Designing a minibinder against phytanoyl-CoA dioxygenase

How does a small protein grip a surface where arginines and aspartates lie beside a hydrophobic patch of tryptophan, phenylalanine and leucine? It has to cover the oily groups without leaving charges cut off from both water and a partner. That is the problem posed by this site on phytanoyl-CoA dioxygenase (PhyH) from Actinomycetes. All structures here are predicted, and every verdict on binding is calculated from them rather than measured.

Our target is: MKHPVLAKVPAVTARIADSVRRVADNDERYEAGAVVPDGEWIKIDFSELPLSACGRLHSEAIEFVRAPAGLNEACAYIKDTFPTGGPDQIRQWWSSDDTLQSVRQLARQNVSPLGDGAFLAIRLDAPGQLTTTERRPSGKRLGLHVDNWDQMPMRARAASRRRLTVNLGPGSRALLFASPSACDICRSLGRPDEHLPHTDDVRAFVANGGRLRCYSVLLEPGQAYVAPTELLVHDGSTLDARLPSIVAYWLGNWPVGVLEPA

Our starting point, a helical binder of 85 residues, is: MEKIKRLMKKVEPKYIKAIMEMIKENYDFIKKMDDQLPQVSDALIEKFLAENPVDFKTASRISKLFEELFFLAVENPEEFFKLAG

Computed backbone of the complex, before any changes:
Amino acid sequence: MKHPVLAKVPAVTARIADSVRRVADNDERYEAGAVVPDGEWIKIDFSELPLSACGRLHSEAIEFVRAPAGLNEACAYIKDTFPTGGPDQIRQWWSSDDTLQSVRQLARQNVSPLGDGAFLAIRLDAPGQLTTTERRPSGKRLGLHVDNWDQMPMRARAASRRRLTVNLGPGSRALLFASPSACDICRSLGRPDEHLPHTDDVRAFVANGGRLRCYSVLLEPGQAYVAPTELLVHDGSTLDARLPSIVAYWLGNWPVGVLEPA
Amino acid sequence: MEKIKRLMKKVEPKYIKAIMEMIKENYDFIKKMDDQLPQVSDALIEKFLAENPVDFKTASRISKLFEELFFLAVENPEEFFKLAG
Repeated sequence: MKHPVLAKVPAVTARIADSVRRVADNDERYEAGAVVPDGEWIKIDFSELPLSACGRLHSEAIEFVRAPAGLNEACAYIKDTFPTGGPDQIRQWWSSDDTLQSVRQLARQNVSPLGDGAFLAIRLDAPGQLTTTERRPSGKRLGLHVDNWDQMPMRARAASRRRLTVNLGPGSRALLFASPSACDICRSLGRPDEHLPHTDDVRAFVANGGRLRCYSVLLEPGQAYVAPTELLVHDGSTLDARLPSIVAYWLGNWPVGVLEPA
Repeated sequence: MEKIKRLMKKVEPKYIKAIMEMIKENYDFIKKMDDQLPQVSDALIEKFLAENPVDFKTASRISKLFEELFFLAVENPEEFFKLAG
């Protein structure tokens, strides 16, 4: 009889929507052709998640982790100072120079043990949004999309950096992500090896009858993910949140497994 | 354009020049990032403020001006480059 091996499973809630849909053309909240999850969310075991964008390389891994310990002060500051009251009080709090600067300073800390990464931003997302990413200046939502920070063509896309995204709270939020990968989508559309995967490829794929399965992983304050957002069709969601969430982002080339599971 | 002129009056010329130089240095990248422009704007602002430590009020003024100049460069590059020299 073999000795059982105990694996630490992230303590997150995972769900699936079996399909996606194109947003109606007259929905002014969204860009034309935007793609969003469709159908009912069904809870699944963590083991059912596709934890790699392409299943081949550690650079393609999706990890759900605890926030790096250096960010505990940012989480605590937000928890301790977040106002009671409605949206106007929250906006006034967030727009205060003291609040924004304090959160910015606390969030810019070294994300050890990951080592060096490029800090990108800190943002507050309102609750109740099916997908969160907006294009400026229109304010329209993109829906499910892919990142393109490293501008790698299909033949080299797996070399792209991964994104660390940390929910600093106070509200929960979800990572939405889908399969197949951005590169698989582009290949099915006949894109050449030098093509740069783009959100328009996702929209074209679905417009041509392509199918995506969309997953949702709920992140509580102090939880995070490291994901290959250059390969992964994704967005944030605050649909089920009652409070806004403050998120911080980094890009980096990081080994798999250096952060503790969520 | 009137909003940009008002914001420029509240920011020291050395920072105005540095903002425009950073946008010019990154212009080819900005053009390619069409569906992530708000994120690119935020990231360049964070980089700028890390390189130019200032008080909270000055940081707020710089951030607002940076964002306006960034989107001027995106939406009306001819006018941005005329303004930037």

Each trial alters the baseline, meaning the best design so far, and is judged against it. Changes always refer to the binder.

1. We begin with Phe71Met, which is predicted to weaken binding. In the binder's fourth helix, the phenylalanine rests against target Arg136, whereas methionine meets target Pro137. An aromatic face suits arginine's flat, charged end, so losing that pairing may be the cost. We keep the starting design.

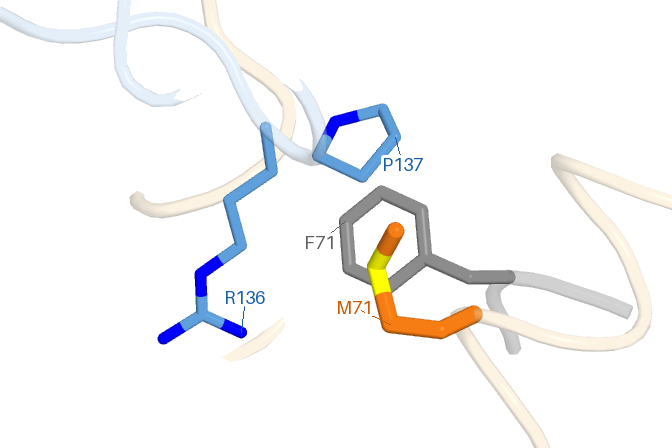
Phe71Met beside target Arg136 and Pro137, with the old side chain gray, the new one orange and target residues blue. Each close-up shows one of several predicted models, with close polar atoms joined by dashes; some don't hold up in repeat predictions, and the text doesn't count them.

2. With Ala43Gln + Phe56Val, predicted affinity decreases sharply. Binder Ala43, in the third helix, nestles against target Leu120 and Trp149, and its backbone hydrogen-bonds to that of Leu120. Binder Phe56 lies against target Gln101. The variant cannot be placed reliably on the target, so we have no new contacts to read and cannot blame either change alone.

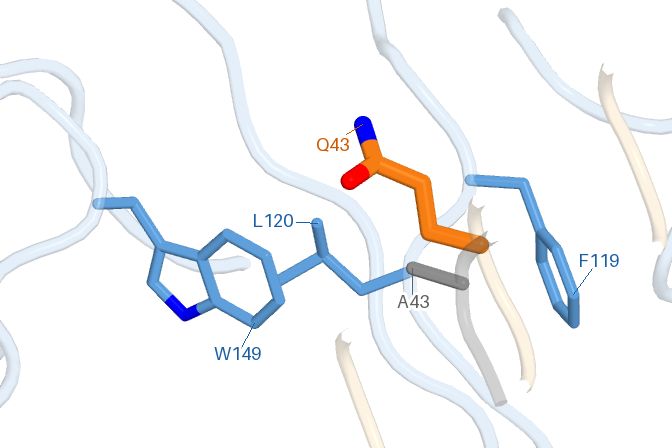
Ala43Gln with target Phe119, Leu120 and Trp149.

3. Phe71Gln is disfavored by the calculation. Like methionine, glutamine trades target Arg136 for Pro137. A polar and a nonpolar replacement behave alike, which suggests that the ring itself matters.

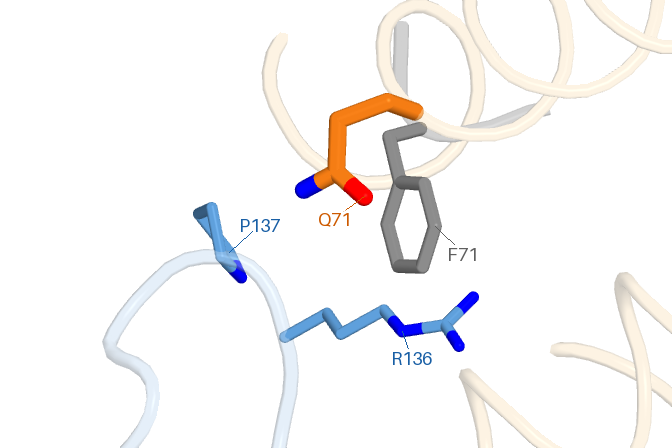
Phe71Gln near target Arg136 and Pro137.

4. Phe29His + Ala43Lys is predicted to destabilize the complex severely. Binder Phe29, in the second helix, touches target Trp149 and Gln151, so both changes put polar groups where nonpolar ones border that tryptophan. This may be the trouble, but no trustworthy model of the complex emerges, and the effects cannot be separated.

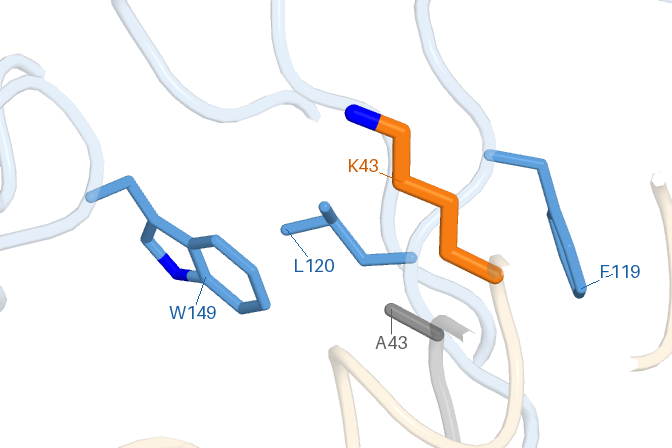
Ala43Lys with target Phe119, Leu120 and Trp149.

5. Next comes Gln36Val, predicted to be harmful. From the loop before the third helix, the glutamine hydrogen-bonds to target Asp147 and the backbone of Asn148, and leans on Trp149. Valine only grazes target His145. Its short, nonpolar side chain cannot make those bonds, and new contacts from binder Asp35 apparently do not compensate.

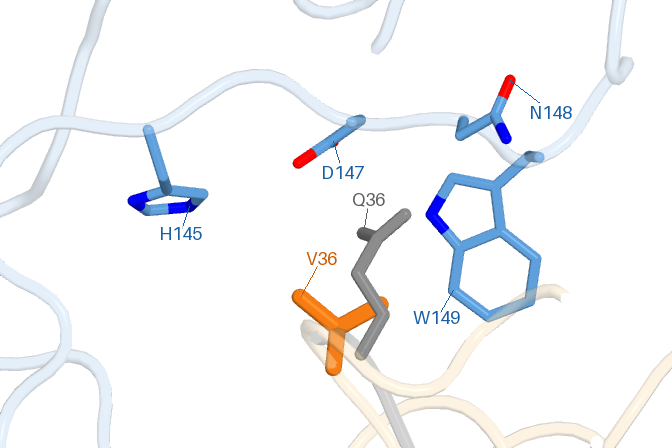
Gln36Val among target His145, Asp147, Asn148 and Trp149.

6. Predicted affinity decreases with Asp42Asn. Either side chain in this third-helix position touches target Ala121, but only aspartate forms a salt bridge with target Arg123. Since the shape hardly differs, the negative charge is probably what counts.

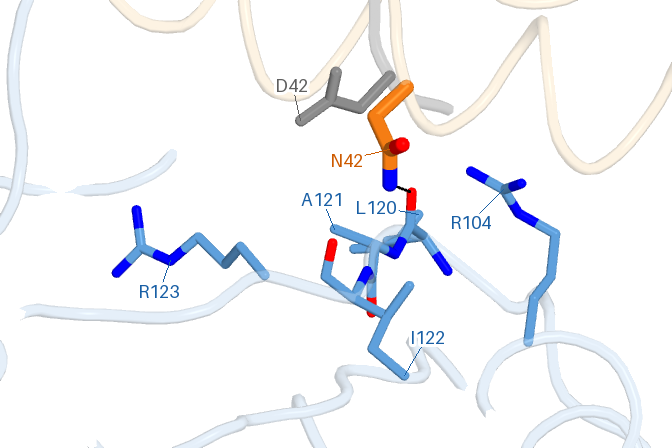
Asp42Asn with target residues including Ala121 and Arg123.

7. Ala50Glu + Phe56Asn is predicted to strengthen binding. In the fourth helix, Asn56 keeps the contact with target Gln101, adds one with Asp97 and hydrogen-bonds to Asp98. An amide plausibly suits this acidic patch better than a phenyl ring. Binder position 50 only brushes target Arg108 before and after, while the backbone of binder Glu46 gains a hydrogen bond to that arginine. We cannot divide the credit, and both changes enter the baseline.

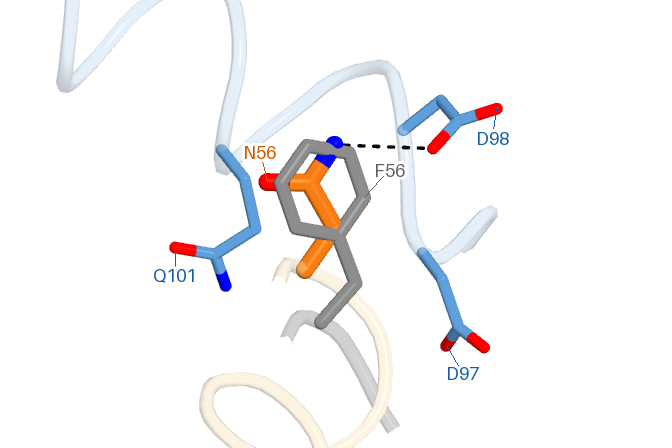
Phe56Asn beside target Asp97, Asp98 and Gln101.

8. The calculation disfavors Lys32His. The lysine, in the second helix, lies along target Gln151, while histidine makes only glancing contact with Gln151 and Asn148. A long, flexible chain seems to reach this surface better than a compact ring.

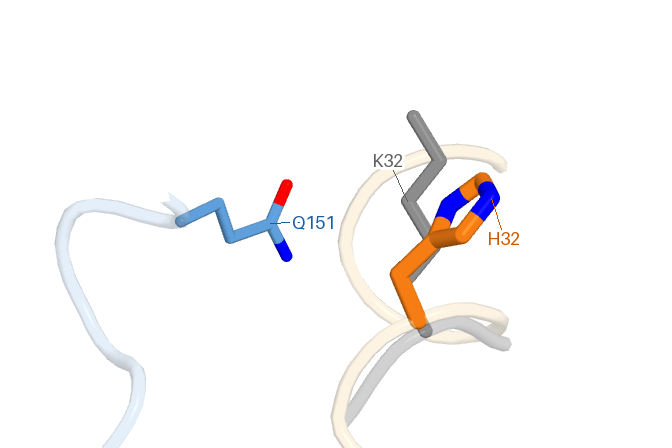
Lys32His next to target Gln151.

9. Pro38Ser is predicted to stabilize the complex. Near the start of the third helix, proline scarcely reaches target Glu134 and Arg136. Serine settles against Arg136, and binder Phe71 picks up target Pro137. A smaller, less constrained residue may let this target loop fit more closely. We carry Ser38 forward.

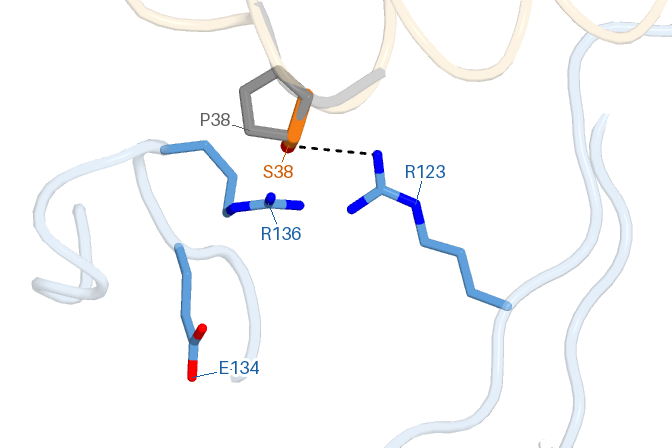
Pro38Ser with target Arg123, Glu134 and Arg136.

10. Leu49Asp is predicted to weaken binding. The leucine, in the third helix, rests on target Arg104; aspartate instead forms a salt bridge with target Arg108. Meanwhile, binder Glu46 loses its packing against Arg104 and its backbone hydrogen bond to Arg108. The new charge pair seems not to repay what it disturbs.

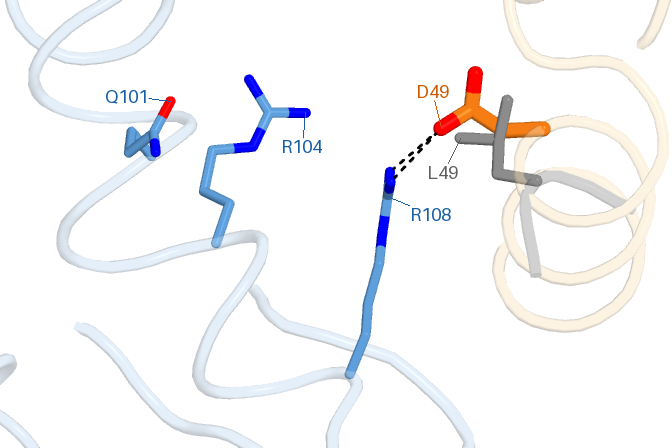
Leu49Asp near target Gln101, Arg104 and Arg108.

11. Glu50Leu leaves predicted affinity about the same. Leucine makes fuller contact with target Arg108 than glutamate does, but binder Ala59 loses touch with target Gln101. A charge appears dispensable at this third-helix position, though the baseline retains Glu50.

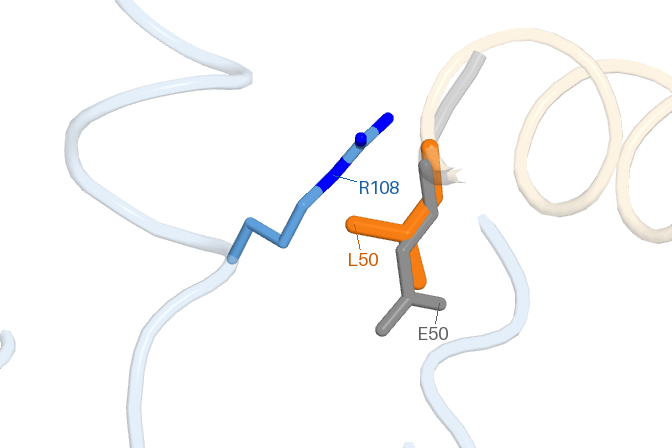
Glu50Leu beside target Arg108.

12. Ala43His is predicted to be harmless, with no clear gain. Histidine preserves the packing against target Leu120 and Trp149 and hydrogen-bonds to the backbones of Phe119 and Leu120. Perhaps those bonds just offset the cost of taking a polar ring out of water. A larger residue can evidently fit, so size alone is unlikely to explain the earlier pairs involving this position. Ala43 stays.

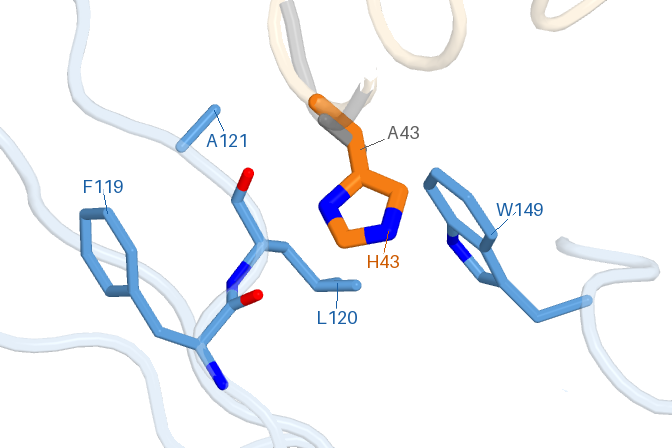
Ala43His among target Phe119, Leu120, Ala121 and Trp149.

13. With Leu37Pro, predicted affinity increases. Leucine has no consistent partner, whereas proline sits against target Arg135. Nearby, binder Asp35 gains contacts with target Thr199, and binder Gln36 gives up contacts with target Asp147 and Asn148 for Leu142. Proline often suits a helix's first turn, and here it may steady the junction between the loop and the third helix. It joins the baseline.

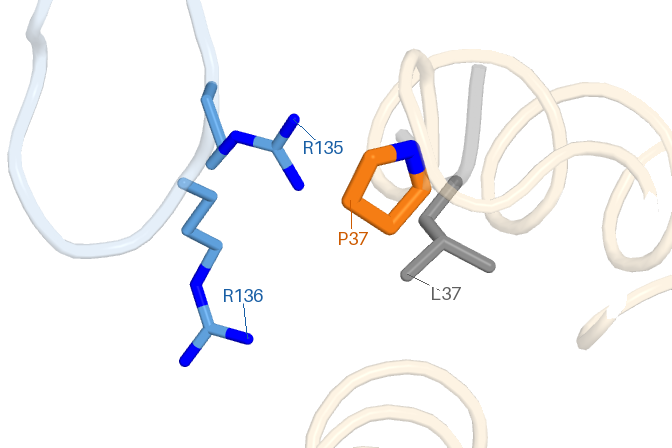
Leu37Pro with target Arg135 and Arg136.

14. Glu46Val makes little difference to predicted binding. Valine gives up the salt bridges to target Arg104 and Arg108 but still fits against Arg104, Phe119 and Leu120, while binder Glu50 gains packing against Arg108. Packing may therefore matter more than charge at this spot in the third helix. The baseline keeps glutamate.

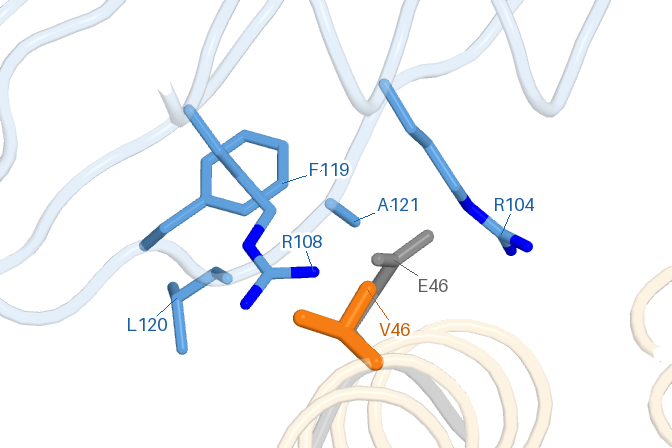
Glu46Val among target Arg104, Arg108, Phe119, Leu120 and Ala121.

15. Gln39Leu + Lys57Ile is strongly disfavored by the calculation. Leucine still touches target Trp149 but lacks glutamine's hydrogen bond to the backbone of target Glu134, and the binder's adjoining loop rearranges its contacts. Binder position 57 only skims target Asp97 either way. The lost bond is a plausible cause, but so is removing a positive charge near an acidic patch, and neither change is tested alone.

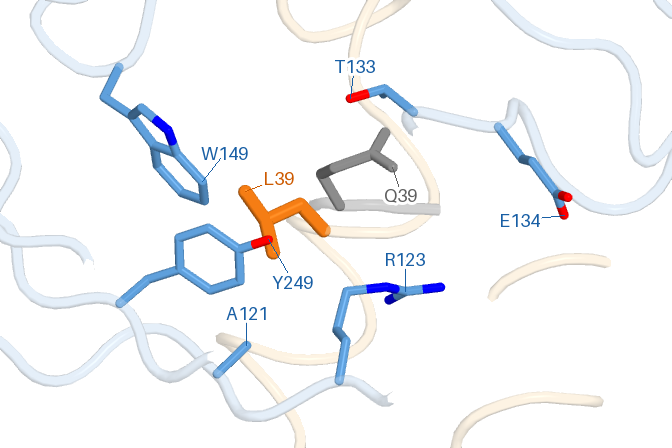
Gln39Leu with target residues including Glu134 and Trp149.

16. Met33Ile + Ser60His is predicted to be harmful. In the binder's loop, isoleucine touches target Asn148 and Trp149, as methionine does. In the fourth helix, histidine replaces serine's hydrogen bond to target Asp97 with simple packing. That loss could explain the result, although isoleucine's branched shape may also contribute. Neither change is kept.

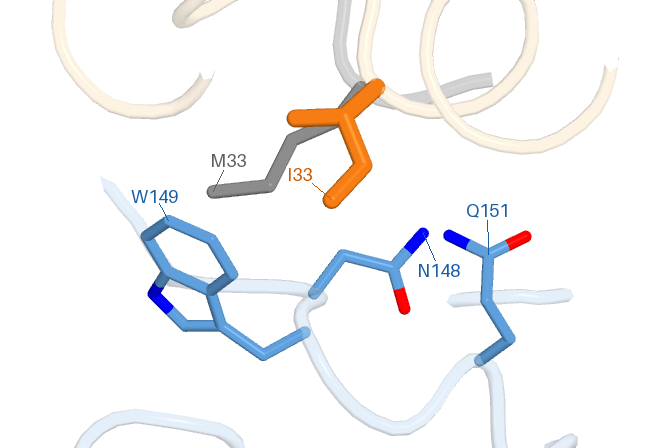
Met33Ile beside target Asn148, Trp149 and Gln151.

The best design overall is the baseline from trial 13, carrying Leu37Pro + Pro38Ser + Ala50Glu + Phe56Asn. It is predicted to bind far better than the starting design, and its interface is modelled with confidence.

Its sequence is: MEKIKRLMKKVEPKYIKAIMEMIKENYDFIKKMDDQPSQVSDALIEKFLEENPVDNKTASRISKLFEELFFLAVENPEEFFKLAG

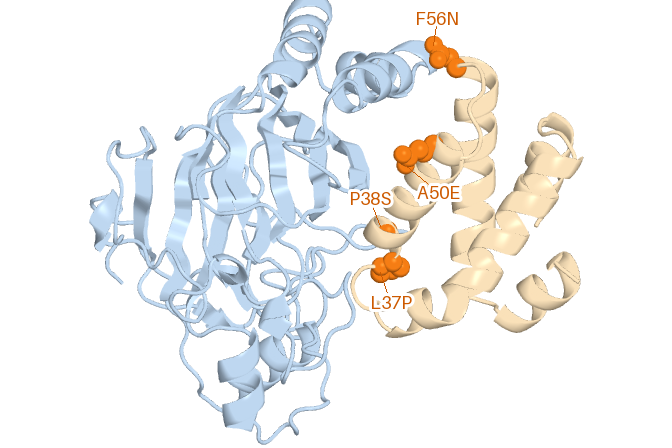
The whole final complex, with the target pale blue, the binder pale orange and side chains that differ from the start as orange spheres.

So what does this target want? The predictions favor a binder that surrounds target Trp149, here with Phe29, Met33, Gln39, Val40 and Ala43. For the target's arginines, they favor a negative charge at binder position 42 facing Arg123, an aromatic ring at 71 and serine at 38 against Arg136, and proline at 37 against Arg135.

The favored design also supplies hydrogen bonds. Binder Asp34 and Asp35 reach target His198 and Thr199, binder Gln36 and Gln39 engage the target's loop backbones, and binder Asn56 and Ser60 meet target Asp98 and Asp97. The evidence for binder positions 29, 33, 39, 56 and 60 is less direct, since they change only in pairs, and positions 34, 35 and 40 are untested.

There is room for histidine at 43, valine at 46 or leucine at 50, each taken singly. The predictions argue against neutralizing binder Asp42, removing the ring at 71, or placing valine at 36, histidine at 32 or aspartate at 49. Even on this charged surface, a new salt bridge need not improve predicted binding if it displaces good packing.